# Mutating a minibinder against rat asialoglycoprotein receptor 2

The target is the C-type lectin domain of rat asialoglycoprotein receptor 2, a subunit of a liver receptor that clears glycoproteins from the blood.

Target sequence: CCPVNWVEFGGSCYWFSRDGLTWAEADQYCQMENAHLLVINSREEQEFVVKHRGAFHIWIGLTDKDGSWKWVDGTEYRSNFKNWAFTQPDNWQGHEEGGSEDCAEILSDGLWNDNFCQQVNRWACER

The starting design is a helical minibinder of 77 residues: QSLKELRASLLASVLARARVEAARSGAEGEYASLSSRFSSFAAVVEKADDNNEEDEERVSGMFHRVFGLLQAFFRRQ

Predicted structure:
């Protein structure tokens, strides 16, 4: 069973924050709970997540801090589910050169957006 | 890397933001109280052994208390 205040879906447990942290802080928080930031593998999981996070922007476990987009749990990015907004975060170099660090968030409409990792957002953990 | 270090690092990061917010909002007294609680926590972490369940339980309890106070501080601003 999932811990108290965690929600079960598809064999995993999910916890949705009510307060905000930067991406790195949220990542640390999830690690302390023996979890990781959300990794969204399917449309069904995406719909579940959007239903439970409400209308708030949340961090997910996807970042290009190391030069390419990677899921925090090692799930392959290139060939898997994506739900980006119609901006083009996916050019051959990603964002502007010169030290941009970007992290993925789910916007109020459910689409993903790349944002400055130092922004403070709610987040969710999966384990 | 270790669990106690992750807890300390997270609180230090949030406390740094609390300092900036306290200066902006005039809540320096509240910040001083939060900073003092963090210092007590850090001293416990320094002596704690991650492989000792009683130490981990104590560190976890102190972490959640200080973290909750920091989050409440931000909500009040």
């Amino acid at each position: 069973c999932c811990p108290v205040n965690w929600v079960e879906f598809g064999g995993s447990c999910y916890w949705f924050s009510r307060d905000g942290l930067t991406w790195a802080e949220a990542d640390q928080y999830c690690q302390m709970e023996n979890a990781h930031l959300l990794v969204i593998n399917s449309r069904e999981e995406q719909e579940f997540v959007v239903k439970h996070r409400g209308a708030f922007h949340i961090w997910i476990g996807l970042t290009d801090k190391d030069g390419s987009w990677k899921w925090v749990d090692g799930t392959e990015y290139r060939s898997n589910f994506k739900n980006w907004a119609f901006t083009q975060p996916d050019n051959w170099q990603g964002h502007e050169e010169g030290g941009s660090e970007d992290c993925a968030e789910i916007l109020s409409d459910g689409l993903w957006n790349d944002n400055f990792c130092q922004q403070v957002n709610r987040w969710a953990c999966e384990r | 890397q270790s669990l106690k270090e992750l807890r300390a690092s997270l609180l230090a990061s949030v406390l740094a933001r609390a300092r900036v917010e306290a200066a902006r909002s005039g809540a320096e007294g509240e910040y001083a109280s939060l900073s003092s609680r963090f210092s007590s926590f850090a001293a416990v972490v320094e002596k704690a052994d991650d492989n000792n369940e009683e130490d981990e339980e104590r560190v976890s309890g102190m972490f959640h208390r200080v973290f909750g106070l920091l989050q409440a501080f931000f909500r009040r601003q």

The site on the target spans a helix, bearing Glu25, Gln28, Tyr29, Gln31, Met32 and Glu33, and the loop residues Asp19, Gly20, Leu21, Thr22, Asn34, Val120 and Trp123. The binder faces it with helices 1 and 3.

All structures and binding changes here come from computation, not experiment. Each step mutates the running best, initially the starting design, and is compared with it.

## Step 1: S60D

Q: Ser60, in binder helix 3, has no steady target contact. Can you tell me whether S60D is predicted to improve or worsen binding?

A: It greatly worsens predicted binding, leaving no reliable placement on the target. The contacts do not explain why.

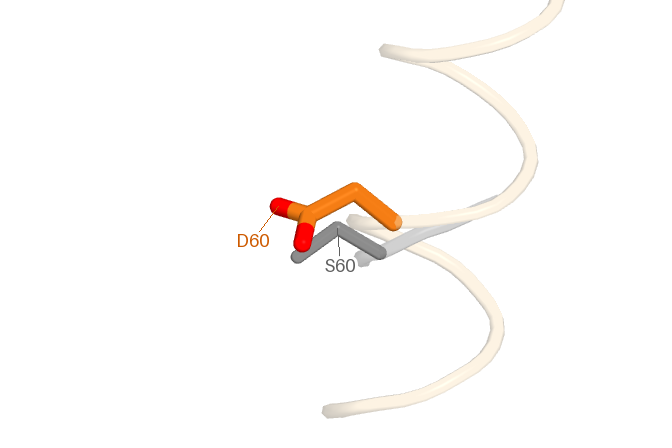
S60D, with no target residue close enough to draw; close-ups show the old side chain in gray, the new in orange and target residues in blue. The close-ups each come from a single predicted structure, whose polar contacts are dashed; the description keeps to bonds found in a majority of the models.

## Step 2: R7M

Q: Arg7, in binder helix 1, rests against the target's Met32. True or false: with R7M, predicted binding falls below the running best.

A: True, far below, and the binding mode becomes uncertain. Methionine is long but lacks a polar tip, which may matter here.

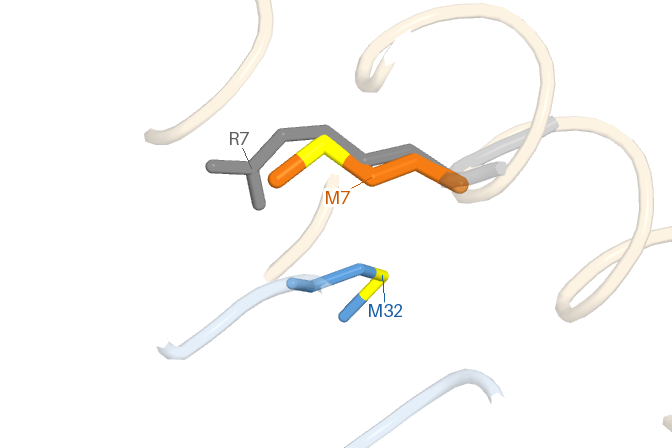
R7M overlaid on the earlier design's pose, beside target Met32.

## Step 3: L10A

Q: Leu10, in binder helix 1, nestles among the target's Glu25, Tyr29 and Met32. Does L10A improve predicted binding?

A: No, it makes it much worse, with no dependable pose. Alanine probably leaves a hollow where leucine buries nonpolar surface.

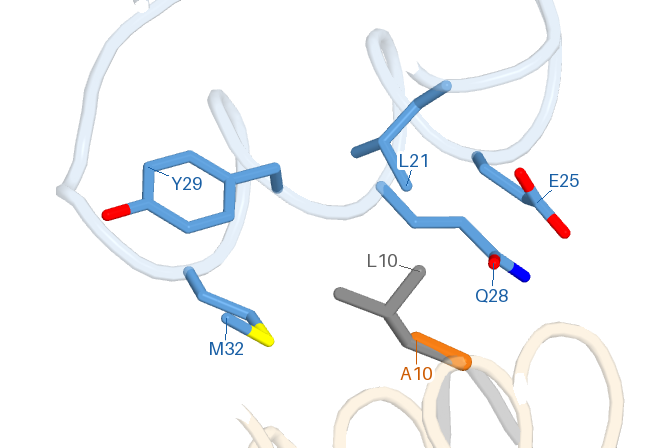
L10A overlaid on the earlier design's pose, with target Leu21, Glu25, Gln28, Tyr29 and Met32.

## Step 4: L3R

Q: Leu3, early in binder helix 1, touches the target's Met32. Quick sanity check on L3R: predicted gain, loss or wash?

A: A large predicted gain, and L3R joins the running best. Arg3 still lies against Met32 and adds hydrogen bonds to that residue's backbone and to the target's Asn34. Binder Leu6 gains contact with Gln28 and Gln31, while binder Leu10 trades Met32 for Gln28. Arginine's stem seems to stand in for leucine while its tip anchors the end of the target helix.

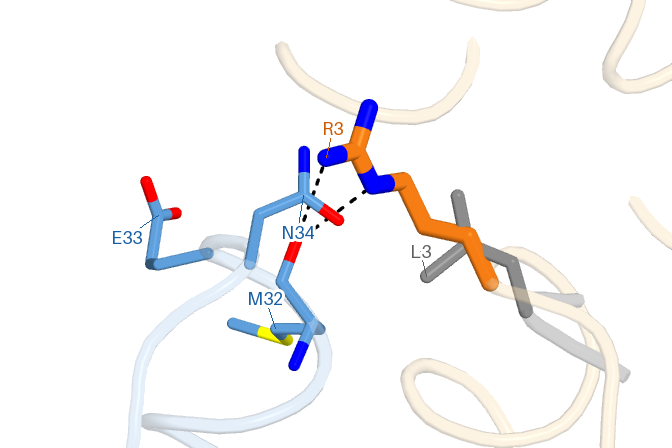
L3R with target Met32, Glu33 and Asn34.

## Step 5: V14H

Q: Val14, in binder helix 1, only grazes the target's Leu21 and Glu25. Should I prioritize V14H when choosing binders to make?

A: No, deprioritize it; predicted binding falls sharply and no trustworthy pose emerges. The ring may be too bulky for this spot.

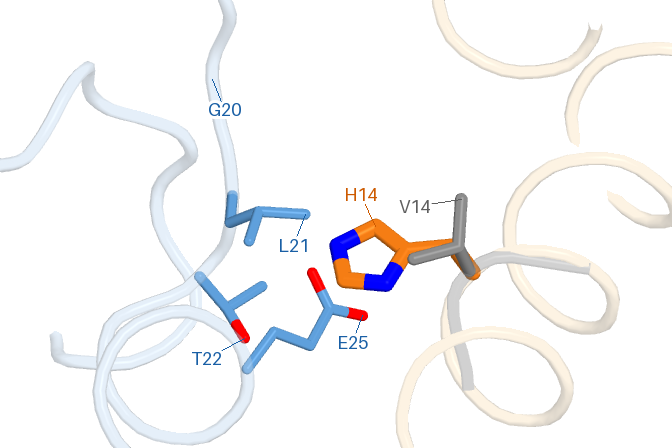
V14H overlaid on the earlier design's pose, with target Gly20, Leu21, Thr22 and Glu25.

## Step 6: F67I

Q: Phe67, in binder helix 3, lies against the target's Leu21 and Tyr29. Can you tell me whether F67I improves or worsens modelled binding?

A: It worsens modelled binding greatly. Ile67 keeps no steady target contact, although the backbone of binder Val14 gains a hydrogen bond to Glu25. Isoleucine is hydrophobic too, but apparently lacks the ring's reach and breadth.

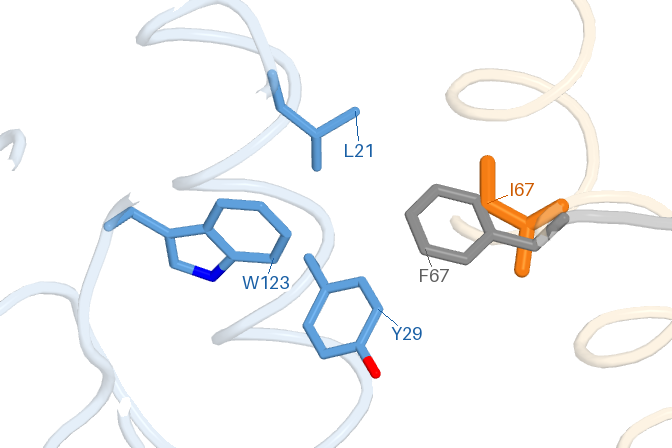
F67I with target Leu21, Tyr29 and Trp123.

## Step 7: L6V

Q: Leu6, in binder helix 1, spans the target's Gln28, Gln31 and Met32. True or false: with L6V, the binder is expected to bind less well than the running best.

A: True, predicted binding drops. Val6 reaches only Gln28, so the shorter side chain likely covers too little of the target helix.

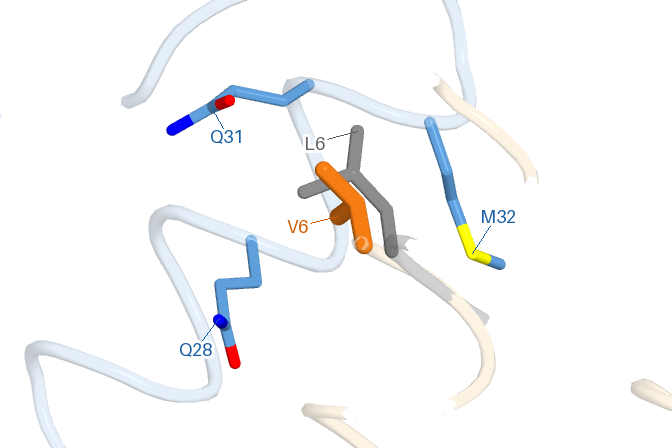
L6V with target Gln28, Gln31 and Met32.

## Step 8: S13L

Q: Ser13, in binder helix 1, sits against the target's Glu25 and hydrogen-bonds to it. Does S13L improve predicted binding?

A: No, it makes it far worse. Leu13 touches Glu25 without the hydrogen bond. Binder Val14 and Arg17 now press against Glu25, but Arg3 loses its bond to the target's Asn34. A carboxylate is probably better served by a hydroxyl than by hydrocarbon.

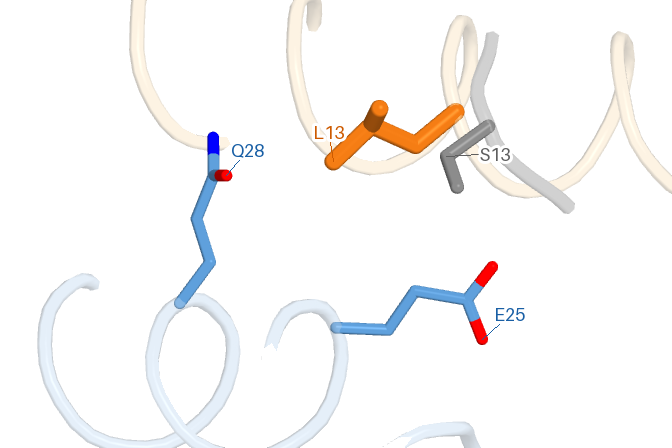
S13L with target Glu25 and Gln28.

## Step 9: R7V

Q: Binder Arg7 still leans on the target's Met32. Quick sanity check on R7V: predicted gain, loss or wash?

A: A predicted loss. Val7 keeps the Met32 contact, but binder Arg3 loses its hydrogen bond to Asn34. As with methionine, a nonpolar replacement seems a poor fit, and valine also favors helices less.

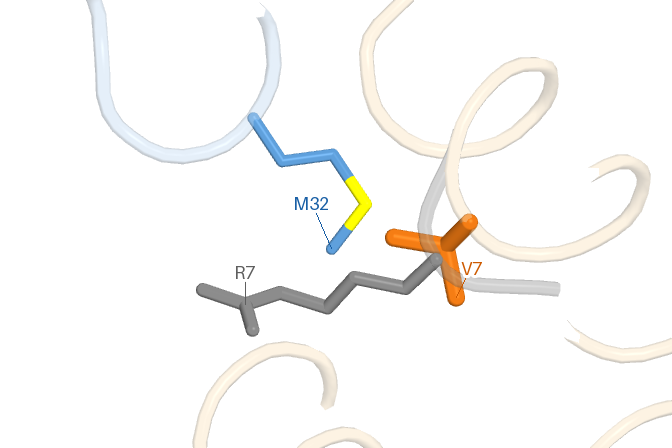
R7V with target Met32.

## Step 10: R3E

Q: Binder Arg3 touches the target's Met32 and hydrogen-bonds to its backbone and to Asn34. Should I prioritize R3E?

A: No; predicted binding falls steeply, and the binder cannot be placed with confidence. Glutamate cannot donate a hydrogen bond to a backbone carbonyl, and the target's nearby Glu33 may repel it.

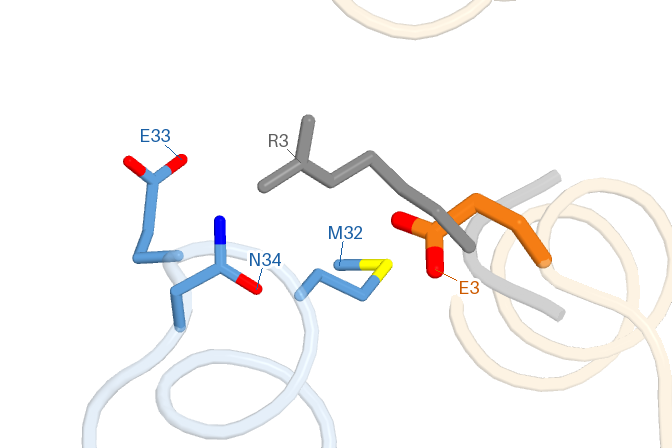
R3E with target Met32, Glu33 and Asn34.

## Step 11: S13P

Q: Binder Ser13 offers its hydroxyl to the target's Glu25. Can you tell me whether S13P improves or worsens computed binding?

A: It worsens computed binding severely, and the pose is unresolved. Proline removes the hydroxyl and probably distorts helix 1 as well.

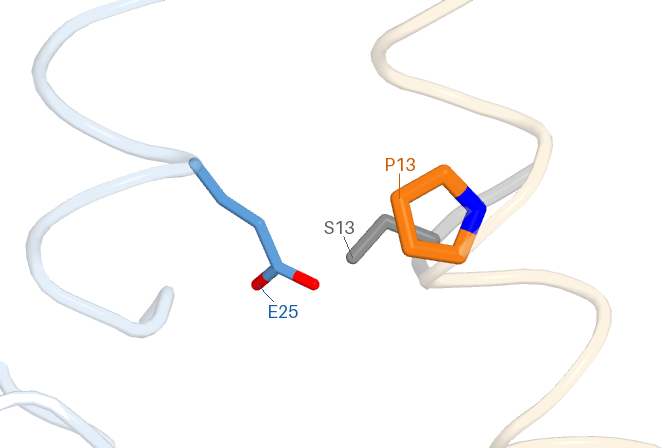
S13P with target Glu25.

## Step 12: R3Y

Q: Binder Arg3 links to the target's Asn34 and the Met32 backbone. True or false: with R3Y, predicted binding no longer matches the running best.

A: True, it is predicted to bind far less well. Tyr3 touches Met32 and bonds to Asn34, but misses the backbone, and binder Leu10 shifts from Gln28 back to Met32. Leucine, glutamate and tyrosine all trail arginine, suggesting that the backbone bond, the positive charge or both matter.

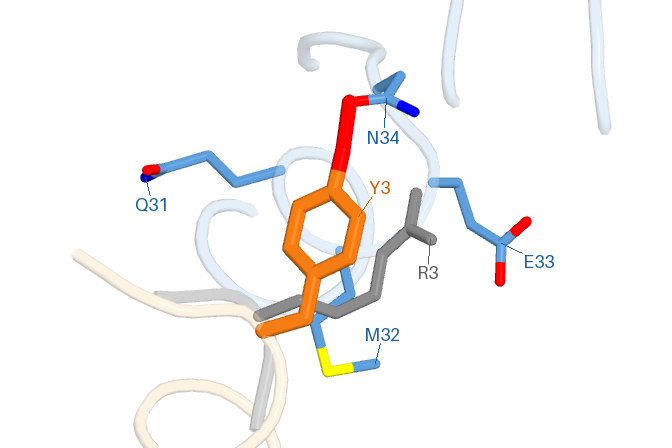
R3Y with target Gln31, Met32, Glu33 and Asn34.

## Step 13: S13H

Q: Binder Ser13 is hydrogen-bonded to the target's Glu25. Does S13H improve predicted binding?

A: No, it makes it worse, though less so than leucine or proline. His13 touches Glu25 without bonding to it. Binder Leu6 and Leu10 both lose Gln28, and Leu10 regains Met32. Polarity alone seems insufficient; serine's small size may position the bond.

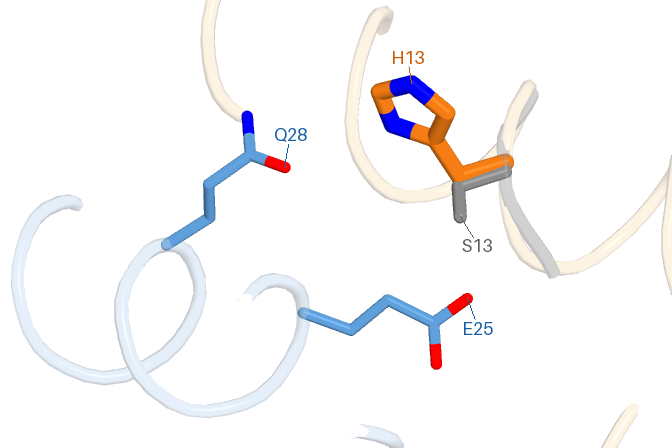
S13H with target Glu25 and Gln28.

## Step 14: Q71M

Q: Gln71, in binder helix 3, rests on the target's Asp19. Quick sanity check on Q71M: predicted gain, loss or wash?

A: A predicted gain, and Q71M joins L3R in the running best. Met71 also rests on Asp19, so the contacts do not explain the improvement. Glutamine shows no hydrogen bond there, and a flexible nonpolar chain may simply fit better.

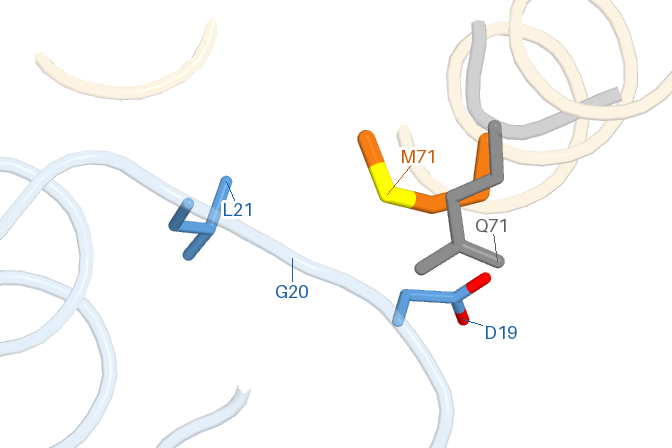
Q71M with target Asp19, Gly20 and Leu21.

## Step 15: V14R

Q: Binder Val14 now sits against the target's Glu25. Should I prioritize V14R?

A: No, deprioritize it; predicted binding falls a long way. Arg14 touches Leu21 and Glu25 and forms a salt bridge with the latter, but binder Ser9 loses its hydrogen bond to the target's Gln28. As with histidine, extra bulk may unsettle helix 1.

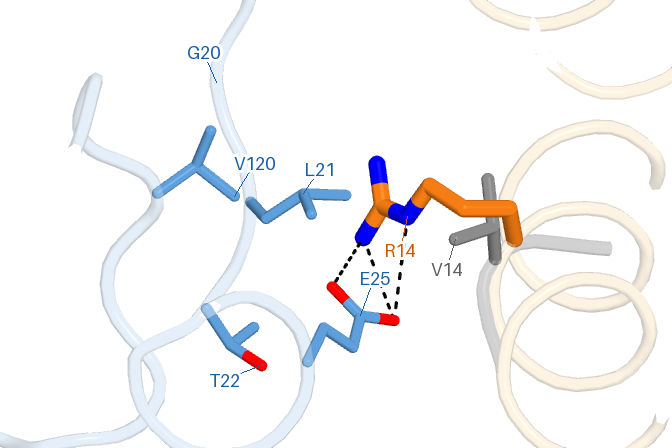
V14R with target Gly20, Leu21, Thr22, Glu25 and Val120.

## Step 16: F67R

Q: Binder Phe67 covers the target's Leu21 and Tyr29. Can you tell me whether F67R improves or worsens predicted binding?

A: It worsens predicted binding greatly. Arg67 leaves those residues for a salt bridge with the target's Asp19, while binder Arg75 loses its own bridge to Asp19. The mutation appears to give up hydrophobic contact merely to swap one ion pair for another.

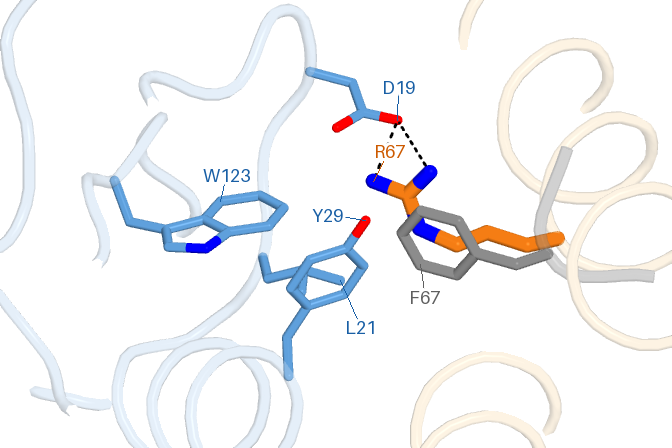
F67R with target Asp19, Leu21, Tyr29 and Trp123.

## Step 17: R37E

Q: Arg37, in binder helix 2, makes no lasting target contact. True or false: with R37E, predicted binding falls below the running best.

A: False; it is predicted to bind about as well, and the running best stands. Glu37 also stays clear of the target, which probably explains why the charge reversal is tolerated.

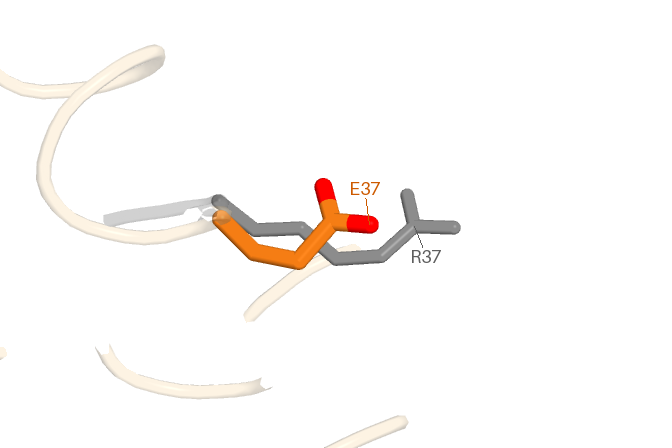
R37E, with no target residue close enough to draw.

## Step 18: R7Q

Q: Binder Arg7 lies alongside the target's Met32. Does R7Q improve predicted binding?

A: No, the prediction is roughly neutral, and Arg7 stays. Gln7 keeps the Met32 contact. Given the losses with methionine and valine, albeit in earlier designs, this position seems to prefer a long side chain with a polar end, charged or not.

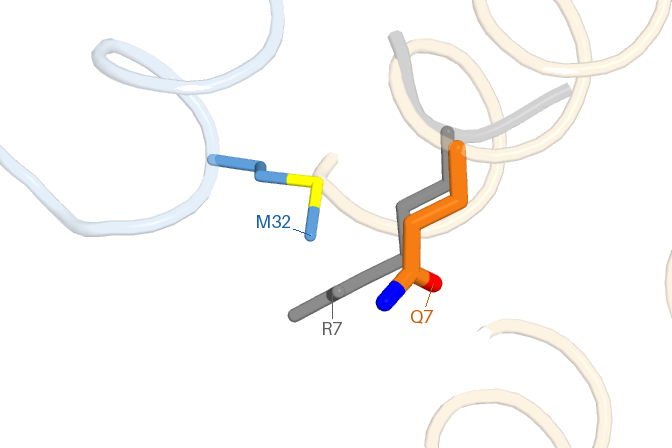
R7Q with target Met32.

## The resulting design

The overall best carries L3R/Q71M. It is predicted to bind far better than the starting design, with a confidently modelled interface.

Final sequence: QSRKELRASLLASVLARARVEAARSGAEGEYASLSSRFSSFAAVVEKADDNNEEDEERVSGMFHRVFGLLMAFFRRQ

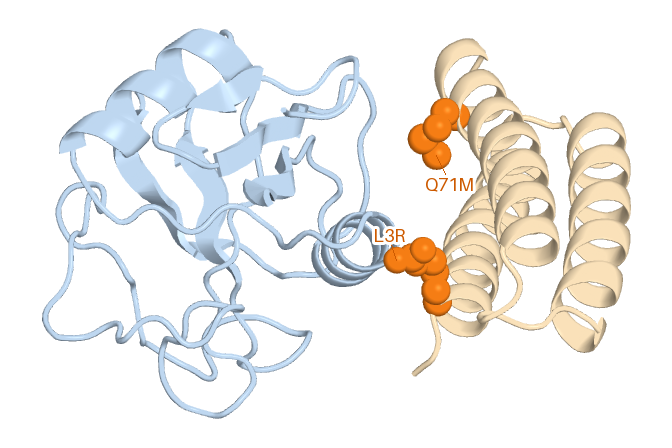
The whole final complex, target in pale blue and binder in pale orange, with side chains that differ from the start as orange spheres.

## What this target wants from a binder

Along binder helix 1, the predictions favor arginine at position 3, bonding to the target's Met32 backbone and Asn34, and leucines at 6 and 10 to cover the target helix. Position 7 suits arginine or glutamine. Beside the target's Glu25, they favor a small hydrogen-bonding serine at 13 and a compact valine at 14.

On binder helix 3, they favor phenylalanine at 67, over the target's Leu21 and Tyr29, and methionine over glutamine at 71. Other modelled contacts are not tested by mutation: binder Ser9 with Gln28, Arg17 with Glu25, Phe63 with Tyr29 and Met32, and Arg75 with Asp19.

The predictions argue against shortening the hydrophobic side chains at 6, 10 and 67, adding bulk at 13 or 14, and placing proline at 13, nonpolar residues at 7, or acidic residues at 3 or 60. Although the site is acidic, new salt bridges from 14 or 67 come with lost contacts elsewhere and much weaker predicted binding.